Interviewer: The starting design is a nanobody against a plastocyanin-like domain-containing protein from unclassified Crocinitomicaceae.

The target, possibly one domain of that protein: MFGRLTSPLRSLGFVALAISLFSFEGNTRLQWNLQNDSSEAVYVVHKAWDYSAVPPDTLSVAAGETYLLGVNDILGGNSIPWDPASFIDTLFVTSATGALCTKDWTNTENWWMVSQEERRIPSSWSHTYFFRVEDADF

The starting nanobody: QVQLQESGGGLVQPGGSLRLSCAASGSLSSDVINGWYRQAPGKQRELVAAILSEDDIIYADSVKGRFTISRDNAKNTVYLQMNSLKPEDTAVYYCTAIDLDTREQYWGQGTQVTVSS

This is the structural model for those sequences.
Amino acid sequence: MFGRLTSPLRSLGFVALAISLFSFEGNTRLQWNLQNDSSEAVYVVHKAWDYSAVPPDTLSVAAGETYLLGVNDILGGNSIPWDPASFIDTLFVTSATGALCTKDWTNTENWWMVSQEERRIPSSWSHTYFFRVEDADF
Amino acid sequence: QVQLQESGGGLVQPGGSLRLSCAASGSLSSDVINGWYRQAPGKQRELVAAILSEDDIIYADSVKGRFTISRDNAKNTVYLQMNSLKPEDTAVYYCTAIDLDTREQYWGQGTQVTVSS
């Protein structure tokens, strides 16, 4: 059960500091990406929960490009999937012509993930998530 | 049932200025993305400017420094101040609103801007 999926408390900067201080317990890094597999540039508005320090400096994602939405560091090595809605507050994607993306980013089945064990002792993992948008999603 | 109505378009000489207005009727939430798009004849519609808040504003590269988007929430109206107009700015300009709470998108019917000597 992903009980930690419903609270932004896991995203506090103190969690990242605690991972550094207790490196023997390992860590899990989550990376959230928008992948533009459409034929044209798309425009993105995004916000992460409570600890977003990333301003929207890049407002367009070229066709074929991937845009980093955010990074989270979690205490403990963990190989299981995480819920994007626990870490992303807002994600709106519009096509070059202004059509709104209809693919539901809050549904974890609409993301694909690559997982990598970074270190075995202490256990450390990275999970890289991709929300892929295509022409049919507009 | 939100409706958007653009106004302020017209004919202007190169180098001139126009101010477009987009008034919303109906109930929008407090979390709205407003935008302006334009479509020139034979061209695909393109983003001109968008505003989420006073600190979160986007401009197309072709209009940066010349156009300014602003919003008066008390009047439910968004504006596009267009300065230093060029013939290539000739297009129908559409306003849009995305209500972040309902996830609904609305479009106006458009207003013509013609820049010609």
């Amino acid at each position: 059960m992903f009980g930690r999926l419903t609270s932004p408390l896991r995203s506090l900067g103190f969690v990242a500091l605690a991972i550094s201080l207790f490196s023997f317990e390992g860590n899990t890094r989550l990376q959230w990406n928008l992948q533009n597999d459409s034929s044209e540039a798309v425009y993105v508005v995004h916000k992460a929960w409570d600890y977003s320090a990333v301003p929207p400096d890049t407002l367009s994602v070229a066709a074929g490009e991937t845009y980093l939405l955010g990074v989270n560091d979690i205490l403990g090595g963990n190989s299981i999937p995480w819920d994007p809605a626990s870490f992303i507050d807002t994600l709106f994607v519009t096509s070059a012509t202004g059509a709104l993306c209809t693919k539901d980013w809050t549904n974890t089945e609409n993301w694909w993930m690559v997982s990598q064990e970074e270190r075995r002792i202490p256990s450390s993992w990275s999970h890289t998530y991709f929300f892929r948008v295509e022409d049919a999603d507009f | 049932q939100v409706q958007l109505q653009e106004s302020g378009g017209g004919l202007v000489q190169p180098g001139g200025s126009l101010r477009l207005s987009c008034a919303a009727s109906g109930s929008l939430s407090s979390d709205v993305i407003n935008g302006w798009y334009r479509q020139a004849p034979g061209k695909q519609r393109e983003l001109v400017a968008a505003i989420l808040s006073e600190d979160d504003i986007i401009y197309a590269d072709s209009v940066k420094g010349r156009f300014t988007i602003s919003r008066d929430n008390a009047k439910n109206t968004v504006y596009l101040q267009m300065n230093s107009l060029k013939p290539e700015d000739t297009a129908v300009y559409y306003c849009t609103a995305i209500d972040l709470d309902t996830r609904e998108q609305y479009w106006g019917q458009g207003t013509q801007v013609t820049v010609s000597s």

How does it sit?

Designer: Every structure and every effect on binding here comes from computation, not experiment. Numbering is sequential along each chain, with no antibody scheme.

The binder lies across the target's strands and nearby loops. I33 in CDR1 rests on target V45, and I58 in CDR2 on target L59. In CDR3, I98, L100 and R103 gather around target F92, while I98 and Q105 touch the target's own L100.

From the framework, L47 meets target Y43, and Y37, Q44, R45 and W107 line the target loop at T97 and G98. Hydrogen bonds link binder Q44 to target E40, and binder R45 and Q105 to that loop's backbone.

Interviewer: What happens with binder L100->M, where the leucine touches target F92?

Designer: Predicted affinity is about the same, so the starting design remains the parent sequence, the one each variant builds on. Methionine also lies against target F92, and probably supplies a similar hydrophobic surface.

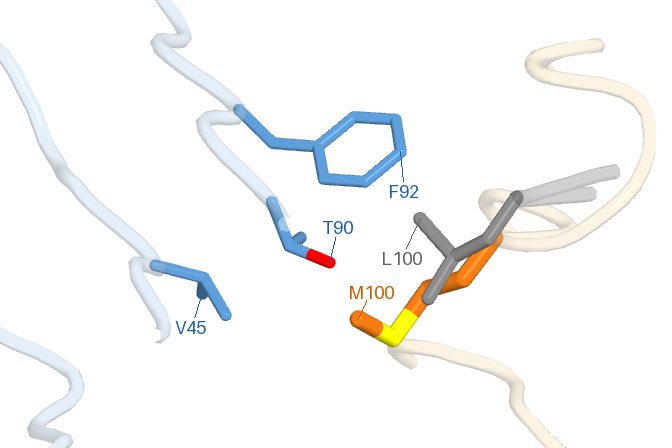
Binder L100->M, with the old side chain in gray, the new one in orange, and target V45, T90 and F92 in blue. Here and below, any dashes link polar atoms that lie close in one sampled model; the text goes by what most predictions agree on, which may be fewer bonds.

Interviewer: And I57->Y in CDR2? That isoleucine has no consistent contact with the target.

Designer: The variant comes out far behind in the prediction and is dropped. It cannot be placed reliably on the target, so contacts offer no explanation. The larger ring may disturb the shape of CDR2.

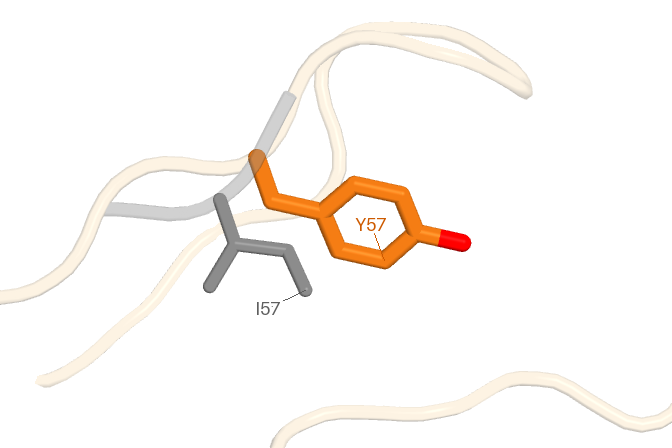
Binder I57->Y, with no target residue near enough to be drawn.

Interviewer: What about I33->Y with I58->L? The isoleucines touch target V45 and L59, respectively.

Designer: The pair is computed to be favorable, and both edits enter the parent sequence. Binder Y33 stays on target V45, while L58 reaches target Y43 as well as L59. Leucine branches farther from the backbone, which may help it span the two, but neither edit can be credited alone.

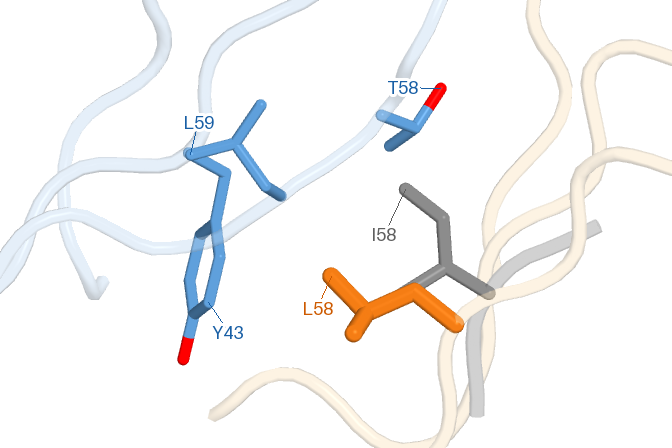
Binder I58->L beside target Y43, T58 and L59.

Interviewer: Binder Y33 now rests on target V45, and L58 on target Y43 and L59. How does Y33->S with L58->I fare?

Designer: Predicted affinity is lower, so Y33 and L58 stay. The serine only grazes target V45, and the isoleucine loses target Y43, although binder L52 gains contact with target V45 and L59. Thinner packing at either edited position could be responsible.

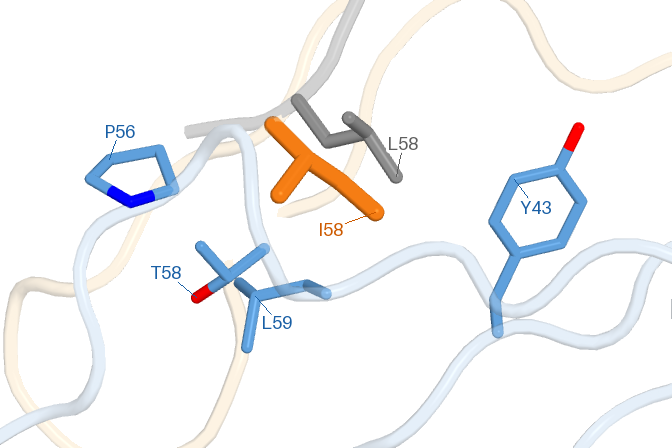
Binder L58->I near target Y43, P56, T58 and L59.

Interviewer: Take D56->Y with L58->Y. Binder D56 touches target D57 and T58, hydrogen bonding to the threonine's side chain and backbone, while L58 spans target Y43 and L59.

Designer: The prediction is essentially level, and the parent sequence stands. Y56 lies against target P55 and P56, and Y58 against target Y43 and T58. New ring packing may offset the lost contacts, or one edit may mask the other.

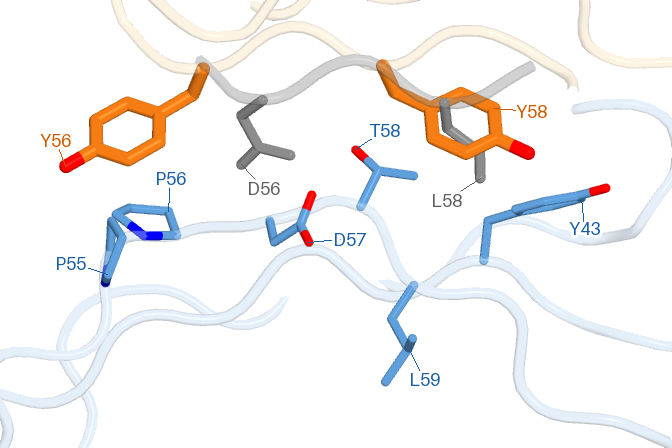
Binder D56->Y and L58->Y with target Y43, P55, P56, D57, T58 and L59.

Interviewer: What does Y33->W do, with the tyrosine sitting on target V45?

Designer: It leaves predicted affinity about where it is, so Y33 is retained. Tryptophan covers target V45 and also reaches T58, but ring area beyond tyrosine's appears to add little.

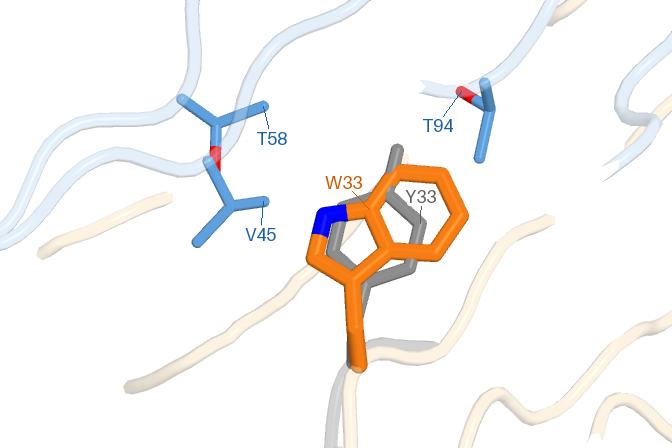
Binder Y33->W beside target V45, T58 and T94.

Interviewer: How about L52->I with L100->E? Binder L52 just brushes target V45 and T58, and binder L100 leans on target F92.

Designer: Together they are expected to reduce affinity, and neither is kept. I52 settles on target V45, while E100 keeps target F92 and hydrogen bonds to target T90. Partly burying a charge beside a phenyl ring may cost more than that bond returns, though the isoleucine could also contribute.

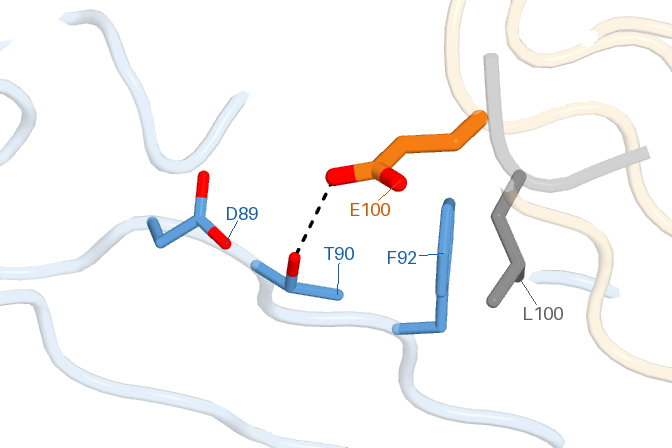
Binder L100->E near target D89, T90 and F92.

Interviewer: Binder R103 also touches target F92. What comes of reversing its charge with R103->E?

Designer: The edit is computed to be neutral, so arginine stays. Glutamate still contacts target F92, which suggests that the carbon stretch of the side chain matters more here than its charged tip.

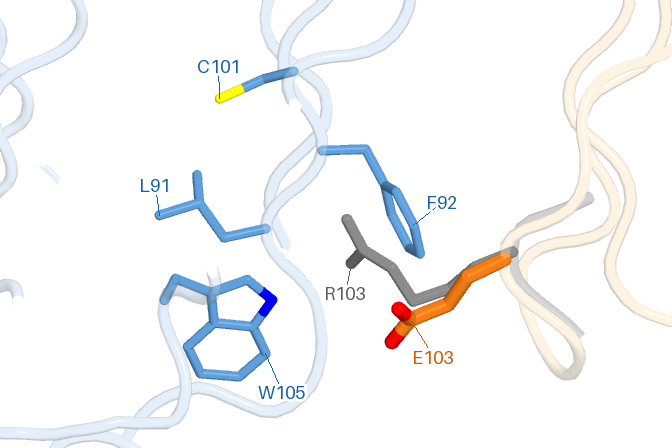
Binder R103->E with target L91, F92, C101 and W105.

Interviewer: And S53->V with L100->W? Binder S53 has no stable target contact, and the leucine lies against target F92.

Designer: Predicted affinity is much lower, and the parent sequence is unchanged. V53 touches target F92, and W100 touches target T90 and F92. Binder L52 gains target V45 and binder E54 forms a salt bridge with target K47, but Y33 leaves target V45. The added bulk may push the binder into a poorer position despite the new contacts. The two edits' effects cannot be separated.

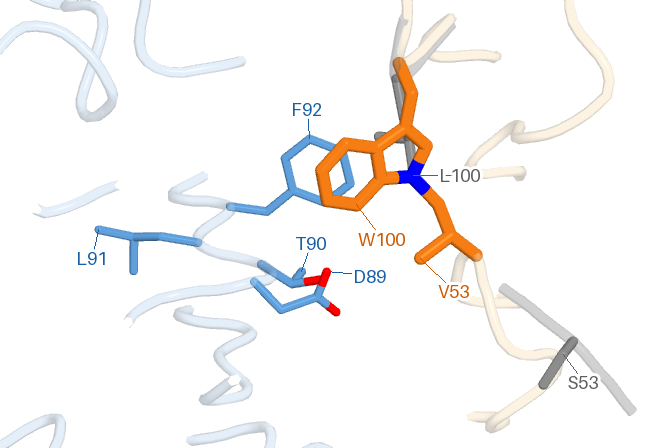
Binder L100->W and S53->V near target D89, T90, L91 and F92, with the old binder laid onto the new pose.

Interviewer: What about D56->S alone? The aspartate contacts target D57 and hydrogen bonds to target T58.

Designer: This variant comes out ahead in the prediction and becomes the parent sequence. Serine hydrogen bonds to the backbone of target P56. Binder Y33 now touches and hydrogen bonds to target T58, and L52 closes onto target V45. A small, neutral side chain may let its neighbors settle while removing repulsion from target D57.

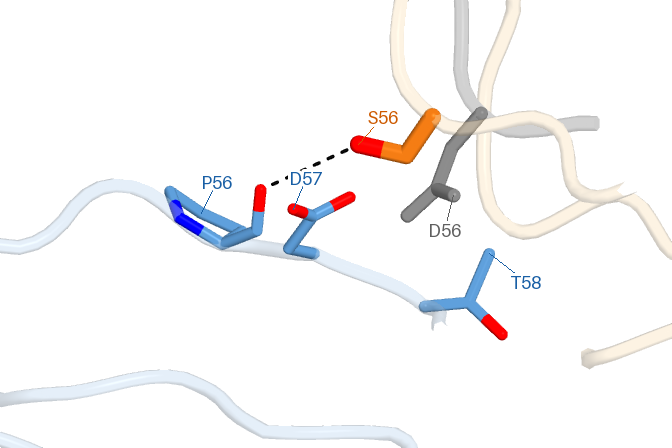
Binder D56->S beside target P56, D57 and T58.

Interviewer: Binder L52 now contacts target V45, K47, P56 and D57, and L58 still spans target Y43 and L59. What follows from L52->I with L58->N?

Designer: That pair is computed to be strongly unfavorable, so both leucines remain. I52 keeps only target V45, and N58 touches target T58 instead of its former partners. Binder Y33 loses target T58. Binder R103 leaves target F92 and pairs with target D104, while I98 gains target L100. Lost hydrophobic packing across CDR2 is a plausible cause, with each edit's share unknown.

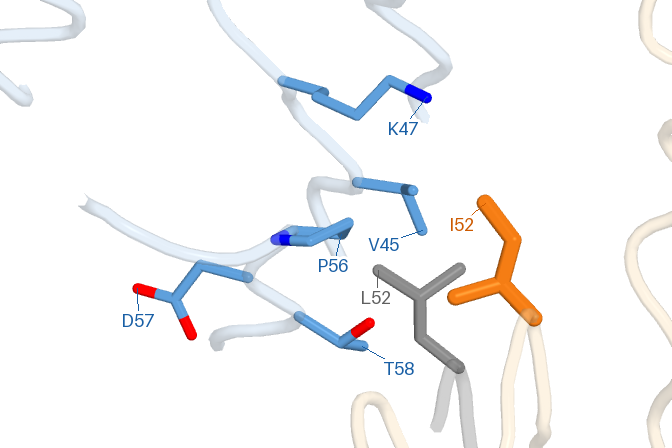
Binder L52->I among target V45, K47, P56, D57 and T58.

Interviewer: And L52->E, replacing that same leucine against target V45, K47, P56 and D57?

Designer: It falls behind in the prediction and is set aside. Glutamate only skims target V45 and T58. Binder S56 gains a hydrogen bond to target T58, but Y33 loses its own. A carboxylate probably suits neither the nonpolar surface nor the nearby target D57.

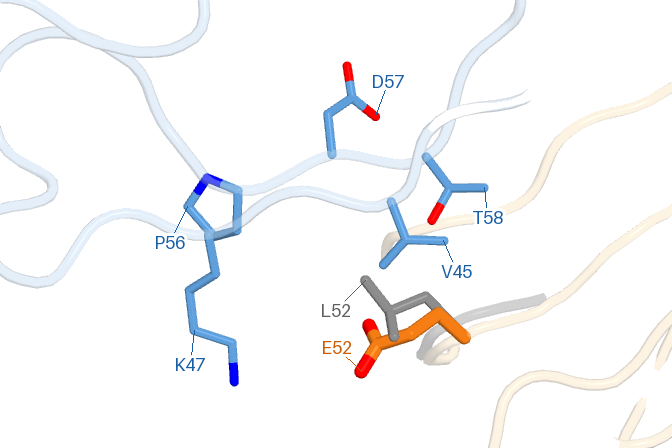
Binder L52->E with target V45, K47, P56, D57 and T58.

Interviewer: How does R103->Y fare, given the arginine's contact with target F92?

Designer: There is no appreciable change in predicted affinity, and R103 stays. Tyrosine touches target F92 too. With basic, acidic and aromatic residues faring alike, this position looks permissive.

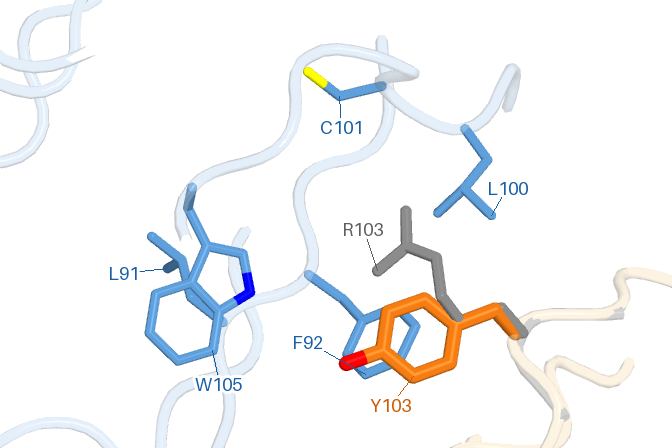
Binder R103->Y near target L91, F92, L100, C101 and W105.

Interviewer: What about L58->F, where the leucine bridges target Y43 and L59?

Designer: The edit is expected to reduce affinity and is not carried forward. Phenylalanine keeps target Y43 but trades L59 for T58. Binder Y33 loses target T58 and L52 loses target V45, though I98 gains target L100. The ring may unsettle the neighboring contacts. Tyrosine is tolerated here in the earlier pair, but with a different residue at binder position 56.

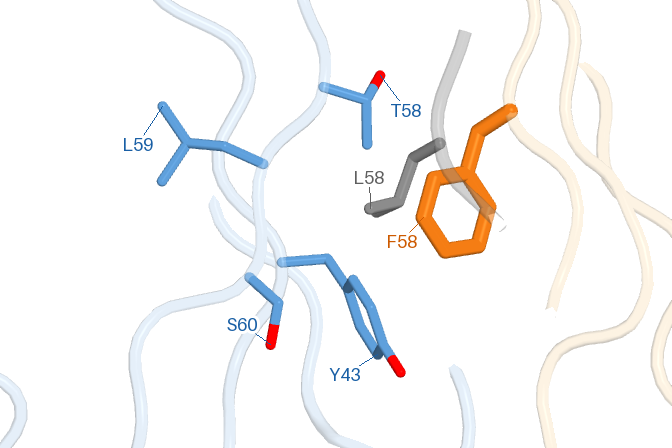
Binder L58->F beside target Y43, T58, L59 and S60.

Interviewer: Binder L100 rests on target F92. What does L100->T do?

Designer: Predicted affinity is lower, so leucine is kept. Threonine still touches target F92, so the contacts alone don't explain this. Being shorter and more polar, it may cover the ring less well than leucine or methionine.

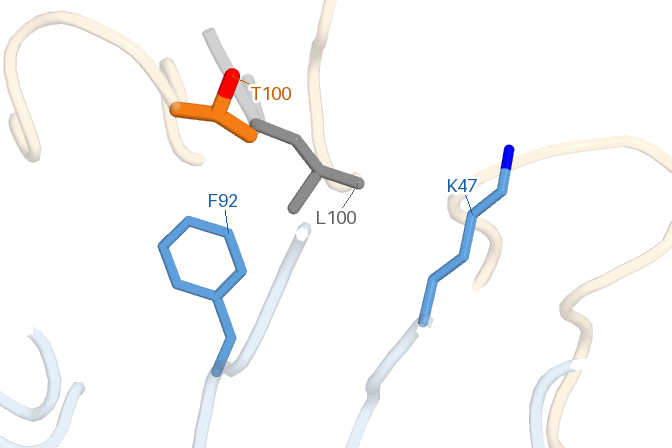
Binder L100->T with target K47 and F92.

Interviewer: And S56->G? The serine hydrogen bonds to the backbone of target P56.

Designer: That is computed to be unfavorable, and serine stays. Glycine makes only glancing contact with target P56 and T58. Binder Y33 loses its hydrogen bond to target T58, and L52 loses target D57. Smallness alone seems insufficient, and serine's hydroxyl or its less flexible backbone probably steadies this region.

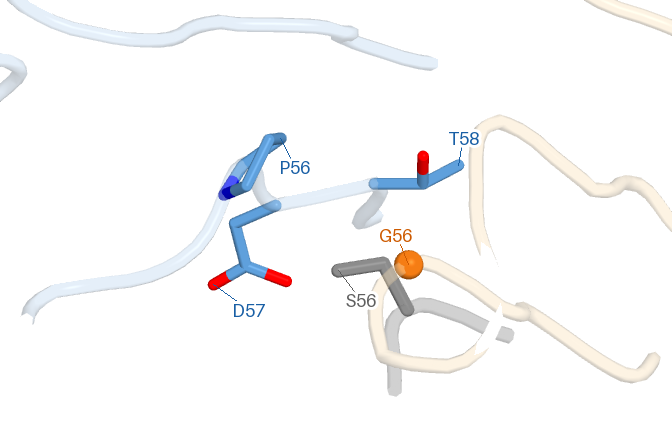
Binder S56->G near target P56, D57 and T58.

Interviewer: What happens with I98->L? In the parent sequence, that isoleucine touches target F92.

Designer: It is expected to enhance affinity, and it joins the parent sequence. Leucine contacts both F92 and L100 on the target. Isoleucine also reaches target L100 in the starting design and some discarded variants, so the gain may reflect how comfortably leucine's shape fits between the two.

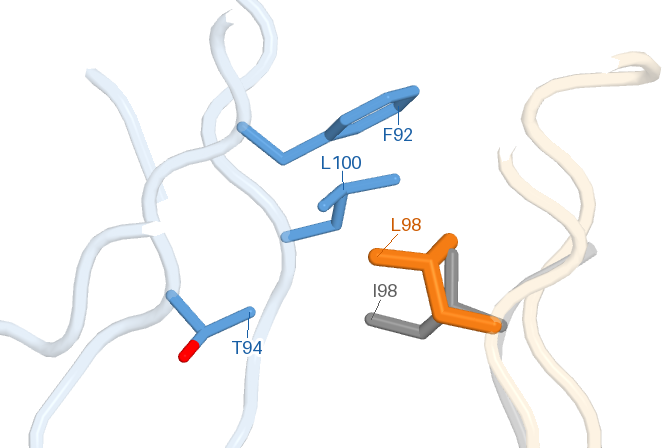
Binder I98->L beside target F92, T94 and L100.

Interviewer: Which design is best overall?

Designer: The one carrying I33->Y, D56->S, I58->L and I98->L. It comes out far ahead of the start in the prediction, and its interface is modelled with confidence.

Its sequence: QVQLQESGGGLVQPGGSLRLSCAASGSLSSDVYNGWYRQAPGKQRELVAAILSEDSILYADSVKGRFTISRDNAKNTVYLQMNSLKPEDTAVYYCTALDLDTREQYWGQGTQVTVSS

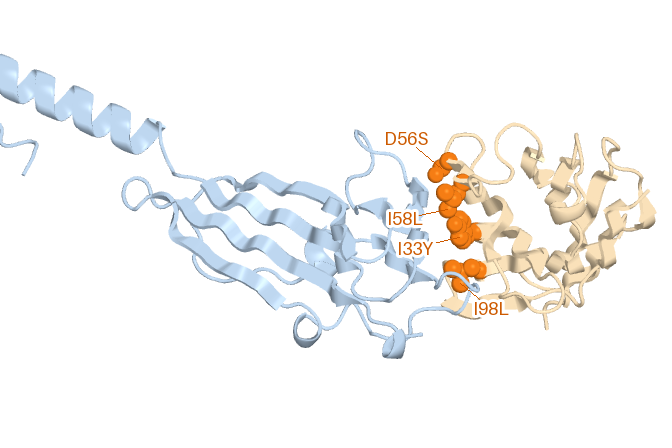
The whole final complex, with the target in pale blue, the binder in pale orange, and side chains that differ from the start as orange spheres.

Interviewer: What does this target want from a binder?

Designer: The predictions favor medium-sized hydrophobic side chains over its exposed strands. In the final model, binder L52 covers target V45 and P56 through T58, and L58 bridges target Y43 and L59. Binder L98 spans target F92 and L100, while binder L100 joins target V45 and F92.

They also favor an aromatic residue at binder position 33, where tyrosine rests on target V45 and hydrogen bonds to target T58, and a small polar one at 56. That serine now bonds to target D57 and the backbone of T58, so its exact partner varies between models. Binder position 103 accepts varied chemistry.

Binder D31 forms a salt bridge with target K47, and the framework and Q105 hold target E40, Y43, T97 and G98, though no variant tests those contacts.

The predictions discourage glutamate at binder position 52, glycine at 56, phenylalanine at 58, threonine at 100 and especially tyrosine at 57. Asparagine at 58, valine at 53, isoleucine at 52, and glutamate or tryptophan at 100 are suspect too, but appear only in paired edits. Overall, the predictions favor side chains that fit the nonpolar patches while leaving their neighbors' contacts in place.